The target is a glycosyltransferase family 2 protein from the Bacillus cereus group.

Target sequence: MDFMSIVIPLYNKEHYIKRAIKSILNQTIQNFEIIVIDDGSEDNGCNMVRSFQDPRIQLIQQKHSGVASARNRGIESARANIIAFLDADDEWRPTFLETICNLKKNILMVERMLQVMK

Starting minibinder sequence: MSELPFEFDKLMAEPFELSPEQGPGLRIIIQRKDDEGRTLSFDIIAHKPKDGDDFAVSVEAGELIEVTPEVKKIMAAFAKLAIQLAKDNKGFNQ

In silico complex, binder last:
């Protein structure tokens, strides 16, 4: 049960945002939500986001306040304790989220070992 | 349903840049509460230096974690996985 929240801060990246979202939809792990935080874009980026027919994608718009504000807004909206950020002009290879799951498994192993420490 | 009142695991992975000269990277913060409610944490940074072909990685264990030989093996596994994760971000491999 490794539900993940993917946050994409979006500002004036109409030529890249579809590629970014597609890279998430093509992940080997499919148990996620995508939260796109539009930070007051003036281009066609929000319409590109709306063109996807995937119920896991949520678009939230705010007045332009900067990338840190958009990331914080995404954290507030996220339902998962595993939160990964993807810049709107970047993309992931298909195994990105699977690698995060492997990191989480190793943390659980460390926690079990540490329970015998004082 | 969980029998505990709070989440056990928290993982955040975010783009990271040490400086314009160091190239892009990924910061991973992993936190978990133990059975006594204490927060165990790791802070992992993987980045690709502009003058090198290999990713550099660091793994810091939080102060509540005693770094035993067994923990060191797990931290080495974290380093390998963090490098793999950074490689899976296509913008880091320009």
């Amino acid at each position: 049960m490794d539900f993940m929240s993917i946050v994409i801060p979006l500002y004036n990246k109409e030529h890249y945002i579809k590629r970014a979202i597609k890279s998430i939809l093509n992940q080997t792990i499919q148990n996620f939500e995508i939260i796109v935080i539009d930070d007051g874009s003036e281009d066609n980026g929000c319409n590109m986001v709306r063109s996807f027919q995937d119920p896991r994608i949520q678009l939230i718009q705010q007045k332009h306040s900067g990338v840190a504000s958009a990331r914080n807004r995404g954290i507030e909206s996220a339902r998962a304790n595993i939160i990964a950020f993807l810049d709107a002009d970047d993309e992931w290879r298909p195994t990105f989220l699977e690698t995060i799951c492997n990191l989480k498994k190793n943390i659980l192993m460390v926690e079990r070992m540490l329970q015998v420490m004082k | 349903m969980s029998e505990l009142p709070f989440e056990f695991d928290k993982l955040m992975a975010e783009p990271f840049e040490l400086s314009p000269e160091q190239g892009p990277g990924l910061r991973i913060i992993i936190q978990r509460k133990d059975d006594e409610g204490r927060t165990l944490s790791f802070d992992i940074i993987a980045h690709k230096p502009k003058d090198g072909d290999d990713f550099a990685v660091s793994v810091e264990a939080g102060e509540l974690i005693e770094v035993t030989p067994e923990v060191k093996k797990i931290m080495a596994a974290f380093a390998k996985l963090a490098i793999q994760l950074a490689k899976d971000n296509k913008g880091f491999n320009q």

Every structure and outcome here is a computed view of the interface, not a laboratory measurement.

## Mutant 1

In the binder's first strand, Leu11 pairs its backbone with target Asn81 and Ile83 and touches Ile82 and Ile100, while binder Met12 rests on target Ile75 and Phe85. Is Leu11→Ile + Met12→Phe predicted to make a better binder?

Yes, and it becomes the running best. Ile11 keeps the pairing and touches target Ile82, Leu103, Lys104 and Ile107. Phe12 lies against target Ile75 and Ile83, and binder Lys10 now meets target Asn81. Both new residues suit strands and greasy surfaces, so either could be responsible.

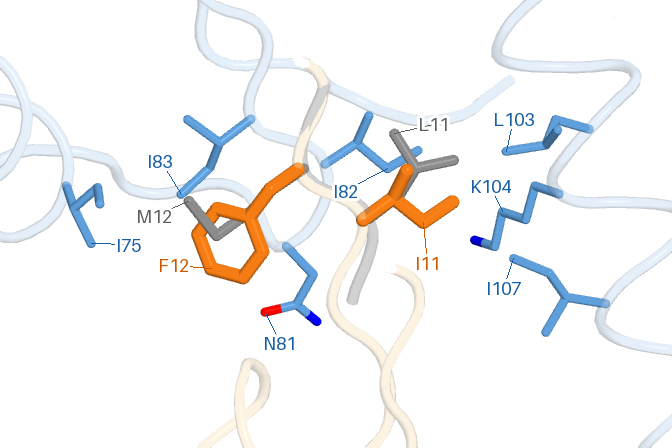
Leu11→Ile + Met12→Phe, with old side chains gray, new ones orange, and target residues, including Ile75, Ile82 and Ile83, blue. Only one of the repeated predictions is pictured each time, with dashes for its possible hydrogen bonds; the text goes by what most predictions agree on, which may be fewer bonds.

## Mutant 2

Binder Lys10 touches target Asn81, binder Arg38 has no lasting contact, and binder Asp88 hydrogen-bonds to target Arg93 and Thr95 while touching Phe96. Does Lys10→Met + Arg38→His + Asp88→Lys leave predicted binding intact?

No, it impairs it severely. The mutant cannot be placed reliably on the target. A lysine beside target Arg93 may be repelled, though the other changes could also contribute.

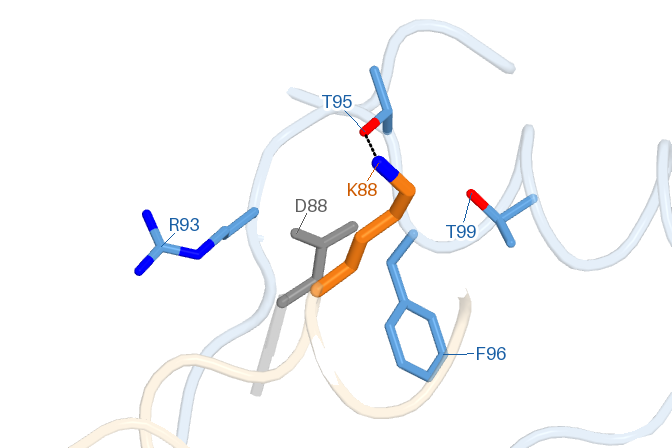
Asp88→Lys with target Arg93, Thr95, Phe96 and Thr99.

## Mutant 3

Binder Phe12 covers target Ile75 and Ile83, and Phe78, in the binder's helix, meets target Asn106, Ile107 and Val110. Would Phe12→Asp + Phe78→Met give the target a stronger partner?

No, the prediction is a far weaker one, with no dependable bound arrangement. Pressing a charge against two isoleucines is the likelier problem, although Met78 is not cleared.

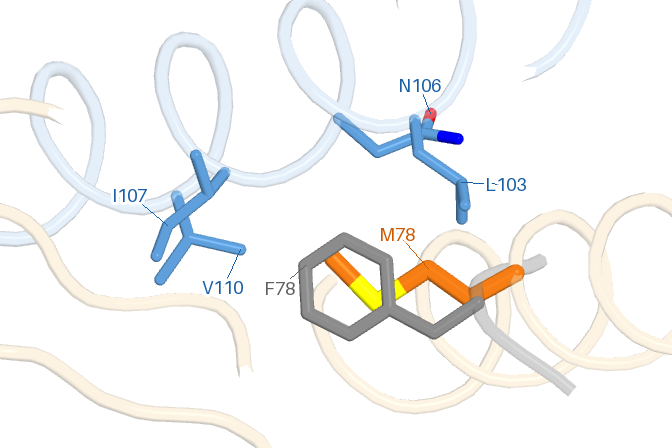
Phe78→Met with target Leu103, Asn106, Ile107 and Val110.

## Mutant 4

Farther along the binder's first strand, Pro15 sits against target Phe85 and Asp87. Does Pro15→Ile improve binding, or is it a liability?

It is predicted to be a serious liability. This change alone leaves no convincing complex. Isoleucine is also nonpolar, so proline's compact ring or its restraint on the backbone probably matters.

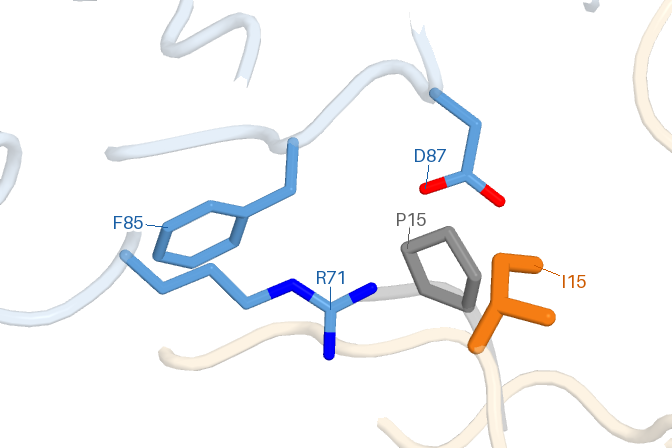
Pro15→Ile, overlaid on the earlier design's pose, with target Arg71, Phe85 and Asp87.

## Mutant 5

Binder Ile11 nestles among target Ile82, Leu103, Lys104 and Ile107. Binder Leu26 touches target Phe96, and binder Ile74 meets target Asn106, Met109, Val110 and Met113. Might Ile11→Trp + Leu26→Trp + Ile74→Leu bind more poorly?

Yes, much poorer binding is expected, and the binder's position becomes uncertain. Two tryptophans may overfill the interface, but no single change can be blamed.

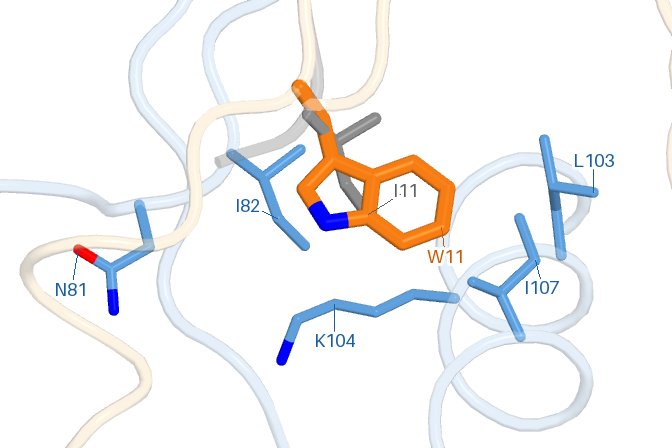
Ile11→Trp with target Asn81, Ile82, Leu103, Lys104 and Ile107.

## Mutant 6

Near the end of the binder's helix, Lys87 hydrogen-bonds through its backbone to target Arg93. Is the Lys87→His mutant a better binder than the running best?

No, they are predicted to be on par, so Lys87 stays. Histidine makes the same bond, which presumably depends little on the side chain.

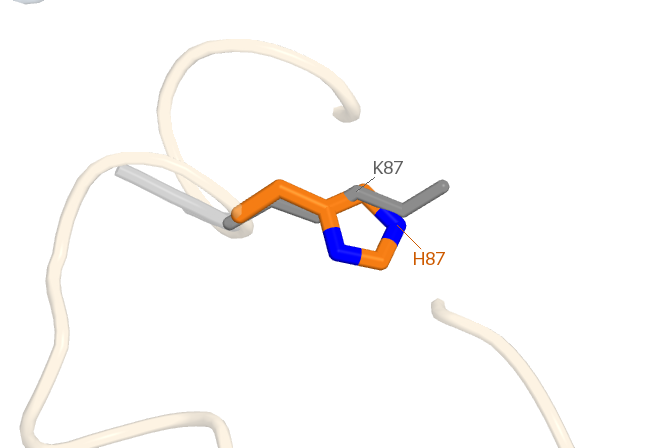
Lys87→His, with no target residue near enough to draw.

## Mutant 7

Binder Phe12 touches target Ile75 and Ile83, while binder Leu40 and Ala77 only graze target Leu114 and Asn106, respectively. Does Phe12→Leu + Leu40→Ile + Ala77→Ser leave binding intact?

Yes, predicted binding is essentially untouched, and the changes are not kept. Leu12 meets target Ile83 and Phe85, Ile40 settles on target Leu114, and Ser77 hydrogen-bonds to target Asn106. Losses may offset the gains, since binder Lys10 leaves target Asn81 and binder Ile11 leaves target Ile107.

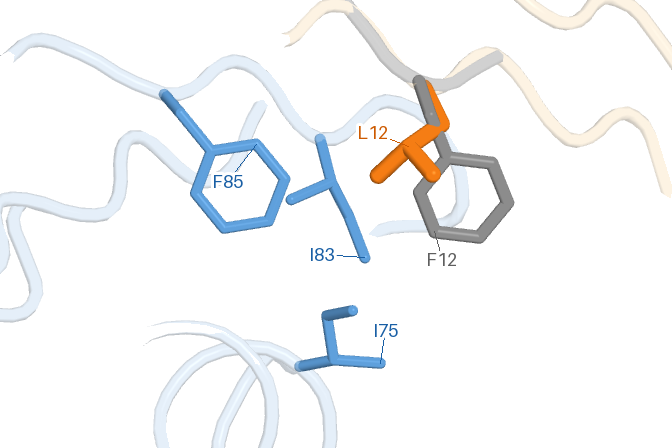
Phe12→Leu with target Ile75, Ile83 and Phe85.

## Mutant 8

In the loop after the binder's helix, Asn89 touches and hydrogen-bonds to target Trp92. Does Asn89→Tyr give the target a stronger partner?

Yes, a stronger one is predicted, and it becomes the running best. Tyr89 lies among target Leu86, Asp90, Trp92 and Phe96 and hydrogen-bonds to the backbone of target Phe85. Some contacts elsewhere shift too, but the likely gain is a ring that fills a largely nonpolar pocket while its hydroxyl finds a polar partner.

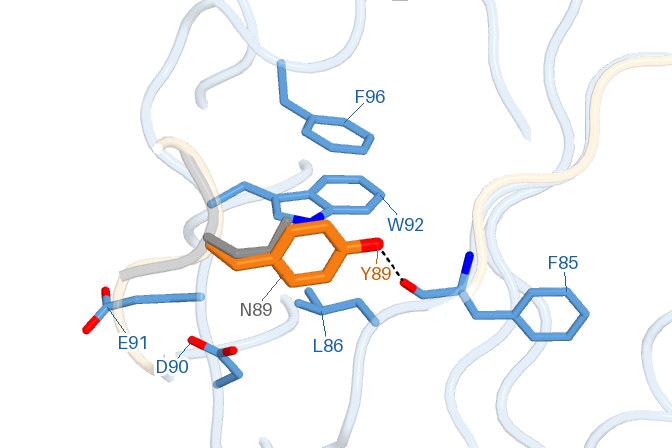
Asn89→Tyr with target Phe85, Leu86, Asp90, Glu91, Trp92 and Phe96.

## Mutant 9

Binder Phe6, in a loop, touches target Asn81, and binder Pro15 rests on target Phe85. Is Phe6→Tyr + Pro15→Arg an improvement or a liability?

It is a large liability in the prediction. Tyr6 has no stable contact, and Arg15 trades target Phe85 for a salt bridge with target Asp90, which binder Tyr89 stops touching. Given mutant 4, losing the proline is the likelier cause.

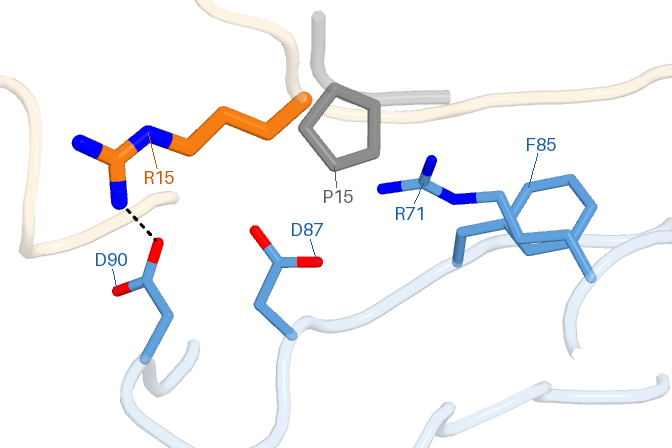
Pro15→Arg with target Arg71, Phe85, Asp87 and Asp90.

## Mutant 10

Ser41, in the binder's third strand, has no consistent contact with the target. Might Ser41→Arg be expected to bind more poorly?

No, predicted binding is similar, and the running best stands. Arginine finds no partner either, which probably explains why its bulk and charge are tolerated.

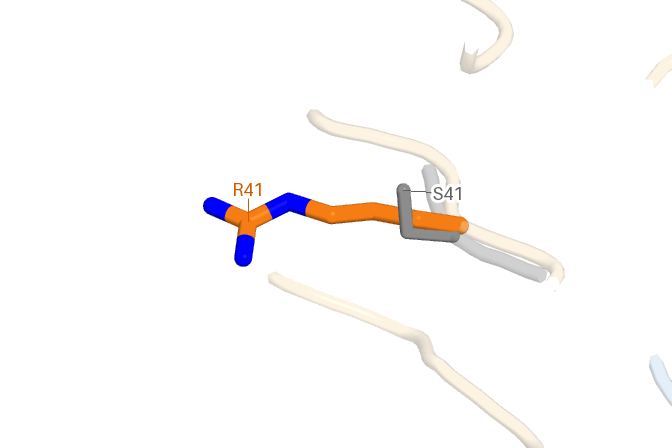
Ser41→Arg, with no target residue within drawing range.

## Mutant 11

Binder Ile11 pairs with the target's strand and touches its Ile82 and Lys104. Leu81, in the binder's helix, leans on target Thr99, Asn102 and Leu103. Does Ile11→Tyr + Leu81→Thr make a better binder?

No, it is predicted to be far poorer, and no trustworthy complex emerges. Tyrosine may crowd position 11, as tryptophan may have, or the smaller, polar threonine may cover the target's helix badly.

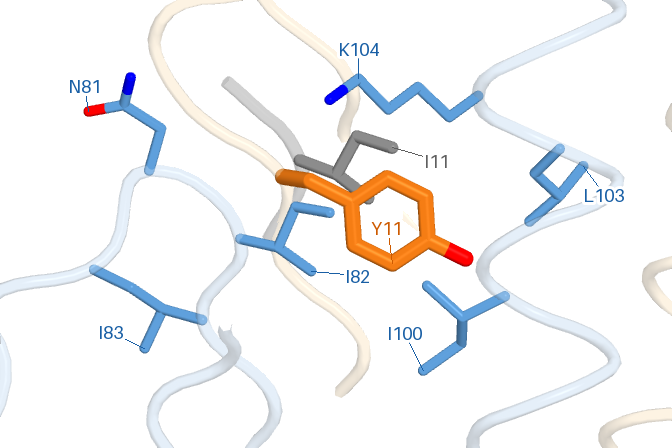
Ile11→Tyr with target Asn81, Ile82, Ile83, Ile100, Leu103 and Lys104.

## Mutant 12

Binder Phe12 still covers target Ile75 and Ile83, and Glu66, in a binder loop, touches target Met117. Does binding survive Phe12→Asp + Glu66→Ile?

No, modelled binding is badly impaired, with no clear docking position. Both mutants carrying Asp12 fare alike, which strengthens the case against a charge on this greasy patch, though neither tests it alone.

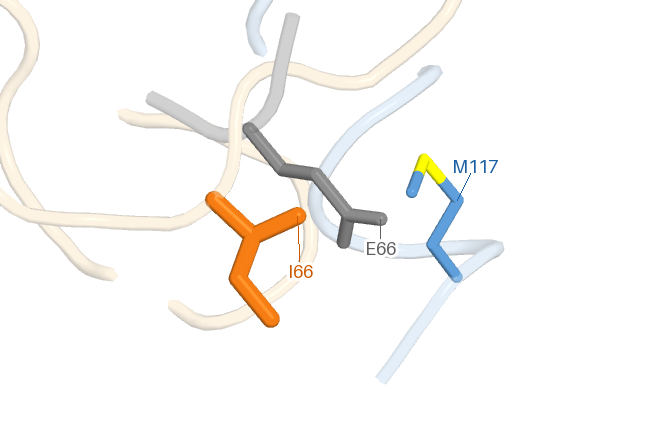
Glu66→Ile, overlaid on the earlier design's pose, with target Met117.

## Mutant 13

Binder Leu85 sits among target Phe96, Thr99, Ile100 and Leu103. Binder Asp88 hydrogen-bonds to target Arg93 and Phe96, and binder Lys90 forms a salt bridge with target Glu91. Would Leu85→Tyr + Asp88→Asn + Lys90→Ser offer a stronger partner?

No, a much weaker one is expected. With no reliable structure to inspect, we can only suspect crowding at position 85, the loss of two well-placed charges, or both.

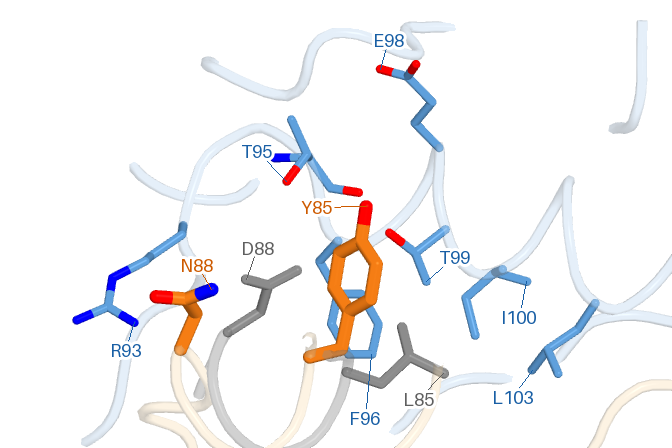
Leu85→Tyr + Asp88→Asn, overlaid on the earlier design's pose, with target residues including Arg93, Phe96 and Ile100.

## Mutant 14

Gln22, in a binder loop, makes no lasting contact, while binder Phe78 touches target Leu103, Asn106 and Ile107. Does Gln22→Leu + Phe78→Ile help binding or hurt it?

Neither: it is neutral in the prediction and is not kept. Leu22 finds no partner, and Ile78 retains target Leu103 and Ile107, suggesting that this patch does not need an aromatic ring.

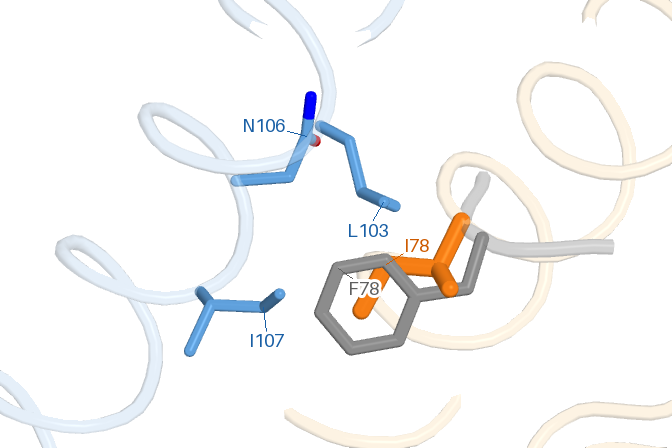
Phe78→Ile with target Leu103, Asn106 and Ile107.

## Mutant 15

Leu64, in a binder loop, has no regular partner on the target. Should we expect Leu64→Gly to bind more poorly?

No, computed binding is similar, and Leu64 stays. Glycine makes no lasting contact either. A salt bridge appears between binder Glu36 and target Lys118, without evident benefit.

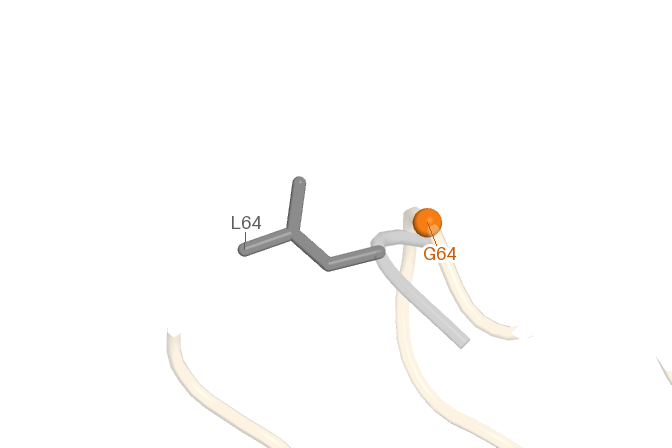
Leu64→Gly, with no target residue close enough to show.

## Mutant 16

Binder Phe6 touches target Asn81, binder Ala77 just brushes target Asn106, and binder Phe78 meets target Leu103, Asn106 and Ile107. Is Phe6→Tyr + Ala77→Glu + Phe78→Ile a better binder than the running best?

Yes, it is predicted to be better, and all three changes carry forward. Tyr6 lets go of target Asn81, Glu77 lies against target Asn106, and Ile78 keeps the phenylalanine's partners. Since Ile78 brings no gain in mutant 14, glutamate's longer reach is a plausible explanation, but it is never tested alone.

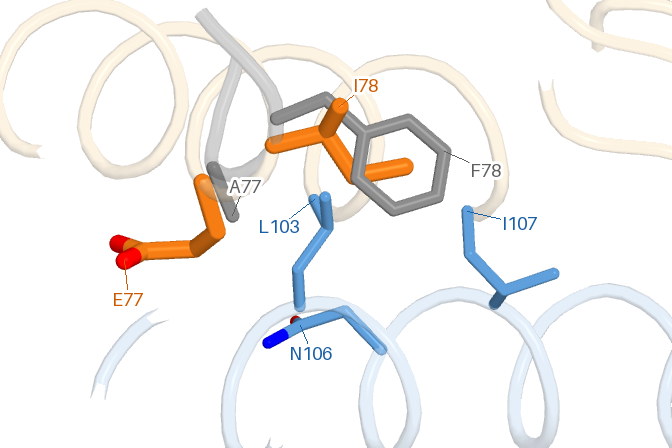
Phe78→Ile + Ala77→Glu with target Leu103, Asn106 and Ile107.

## Mutant 17

Binder Ser19 and Pro49 lie in loops, neither with a firm target contact. Does Ser19→Asp + Pro49→Glu leave binding intact?

Yes, predicted binding hardly moves, and the running best is unchanged. Neither acid engages the target, so the added charge probably has little to act on.

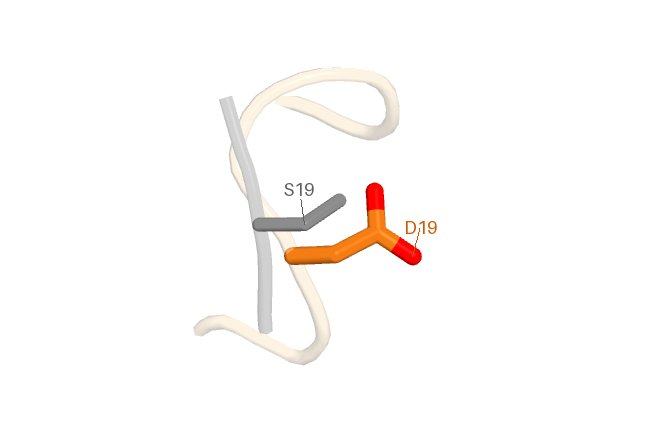
Ser19→Asp, with no target residue near enough to appear.

## Mutant 18

Binder Phe12 now covers target Ile75, Ile83 and Phe85, and binder Arg38 sits near the like charge of target Lys118. Binder Tyr89 fills its pocket beside target Trp92 and Phe96. Does Phe12→Met + Arg38→Asn + Tyr89→Leu give the target a stronger partner?

No, the computed partner is far weaker. Met12 keeps target Ile75 and Phe85, and Asn38 removes the unfavorable charge pairing. Leu89, however, only skims the pocket, losing target Phe96 and the hydrogen bond to target Phe85. Mutant 8 points to the missing tyrosine as a likely cause, though perhaps not the only one.

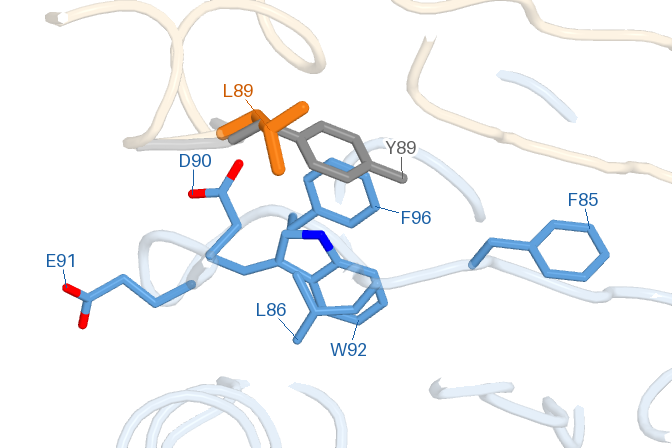
Tyr89→Leu with target Phe85, Leu86, Asp90, Glu91, Trp92 and Phe96.

## Mutant 19

Gln31 and Ser41, in the binder's second and third strands, have no persistent target contacts. Does Gln31→Ile + Ser41→Arg improve binding, or is it a liability?

Neither: the predicted effect is neutral, and the changes are dropped. Neither new residue engages the target, and small shifts around target Met113 and Leu114 seem to matter little.

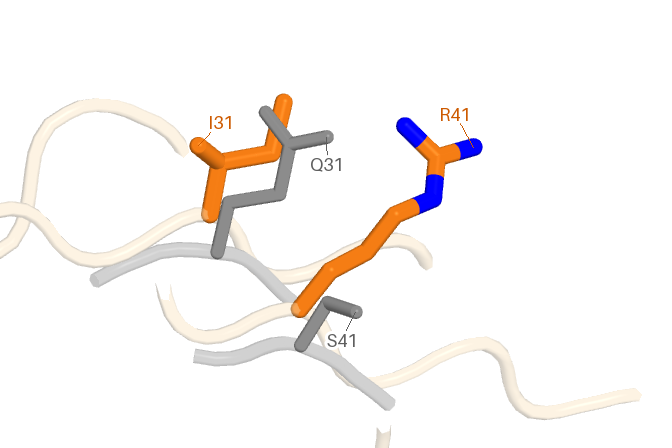
Gln31→Ile + Ser41→Arg, with no target residue close enough to draw.

## What does this target want?

The best design overall is mutant 16, predicted to bind far better than the start. It carries Phe6→Tyr + Leu11→Ile + Met12→Phe + Ala77→Glu + Phe78→Ile + Asn89→Tyr.

Final sequence: MSELPYEFDKIFAEPFELSPEQGPGLRIIIQRKDDEGRTLSFDIIAHKPKDGDDFAVSVEAGELIEVTPEVKKIMAEIAKLAIQLAKDYKGFNQ

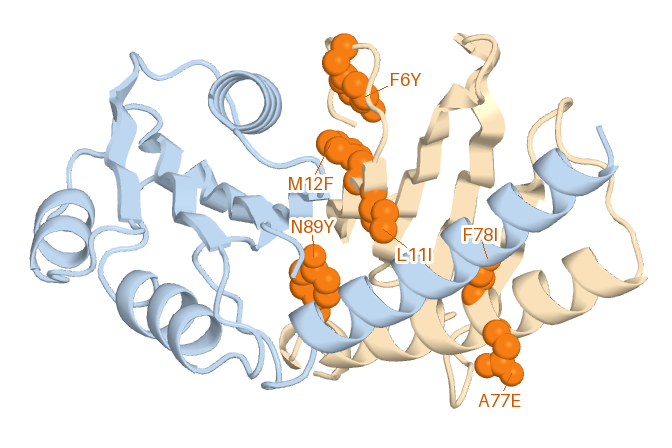
The final complex, with the target pale blue, the binder pale orange, and side chains that differ from the start as orange spheres.

The predictions favor a binder strand whose positions 11 and 13 pair with the backbone of target Asn81, Ile83 and Phe85. Along it they favor isoleucine at 11, a hydrophobic residue such as phenylalanine at 12, and proline at 15.

Against the target's helical surface from Phe96 to Met113, they favor medium-sized nonpolar side chains: binder Ile74, Ile78, Leu81 and Leu85. Phenylalanine also serves at 78, and glutamate at 77 may help.

Just past the binder's helix, the clearest single predicted gain is tyrosine at 89, offering both a ring and a hydrogen bond. Binder Asp88 and Lys90 flank it, next to the opposite charges of target Arg93 and Glu91.

The predictions disfavor replacing binder Pro15. On the less certain evidence of combined changes, they also disfavor aspartate at 12, large aromatics at 11 or 85, and giving up Asp88 or Tyr89. Changes confined to positions that do not touch the target, such as 19, 31, 41, 49 and 64, leave predicted binding about the same.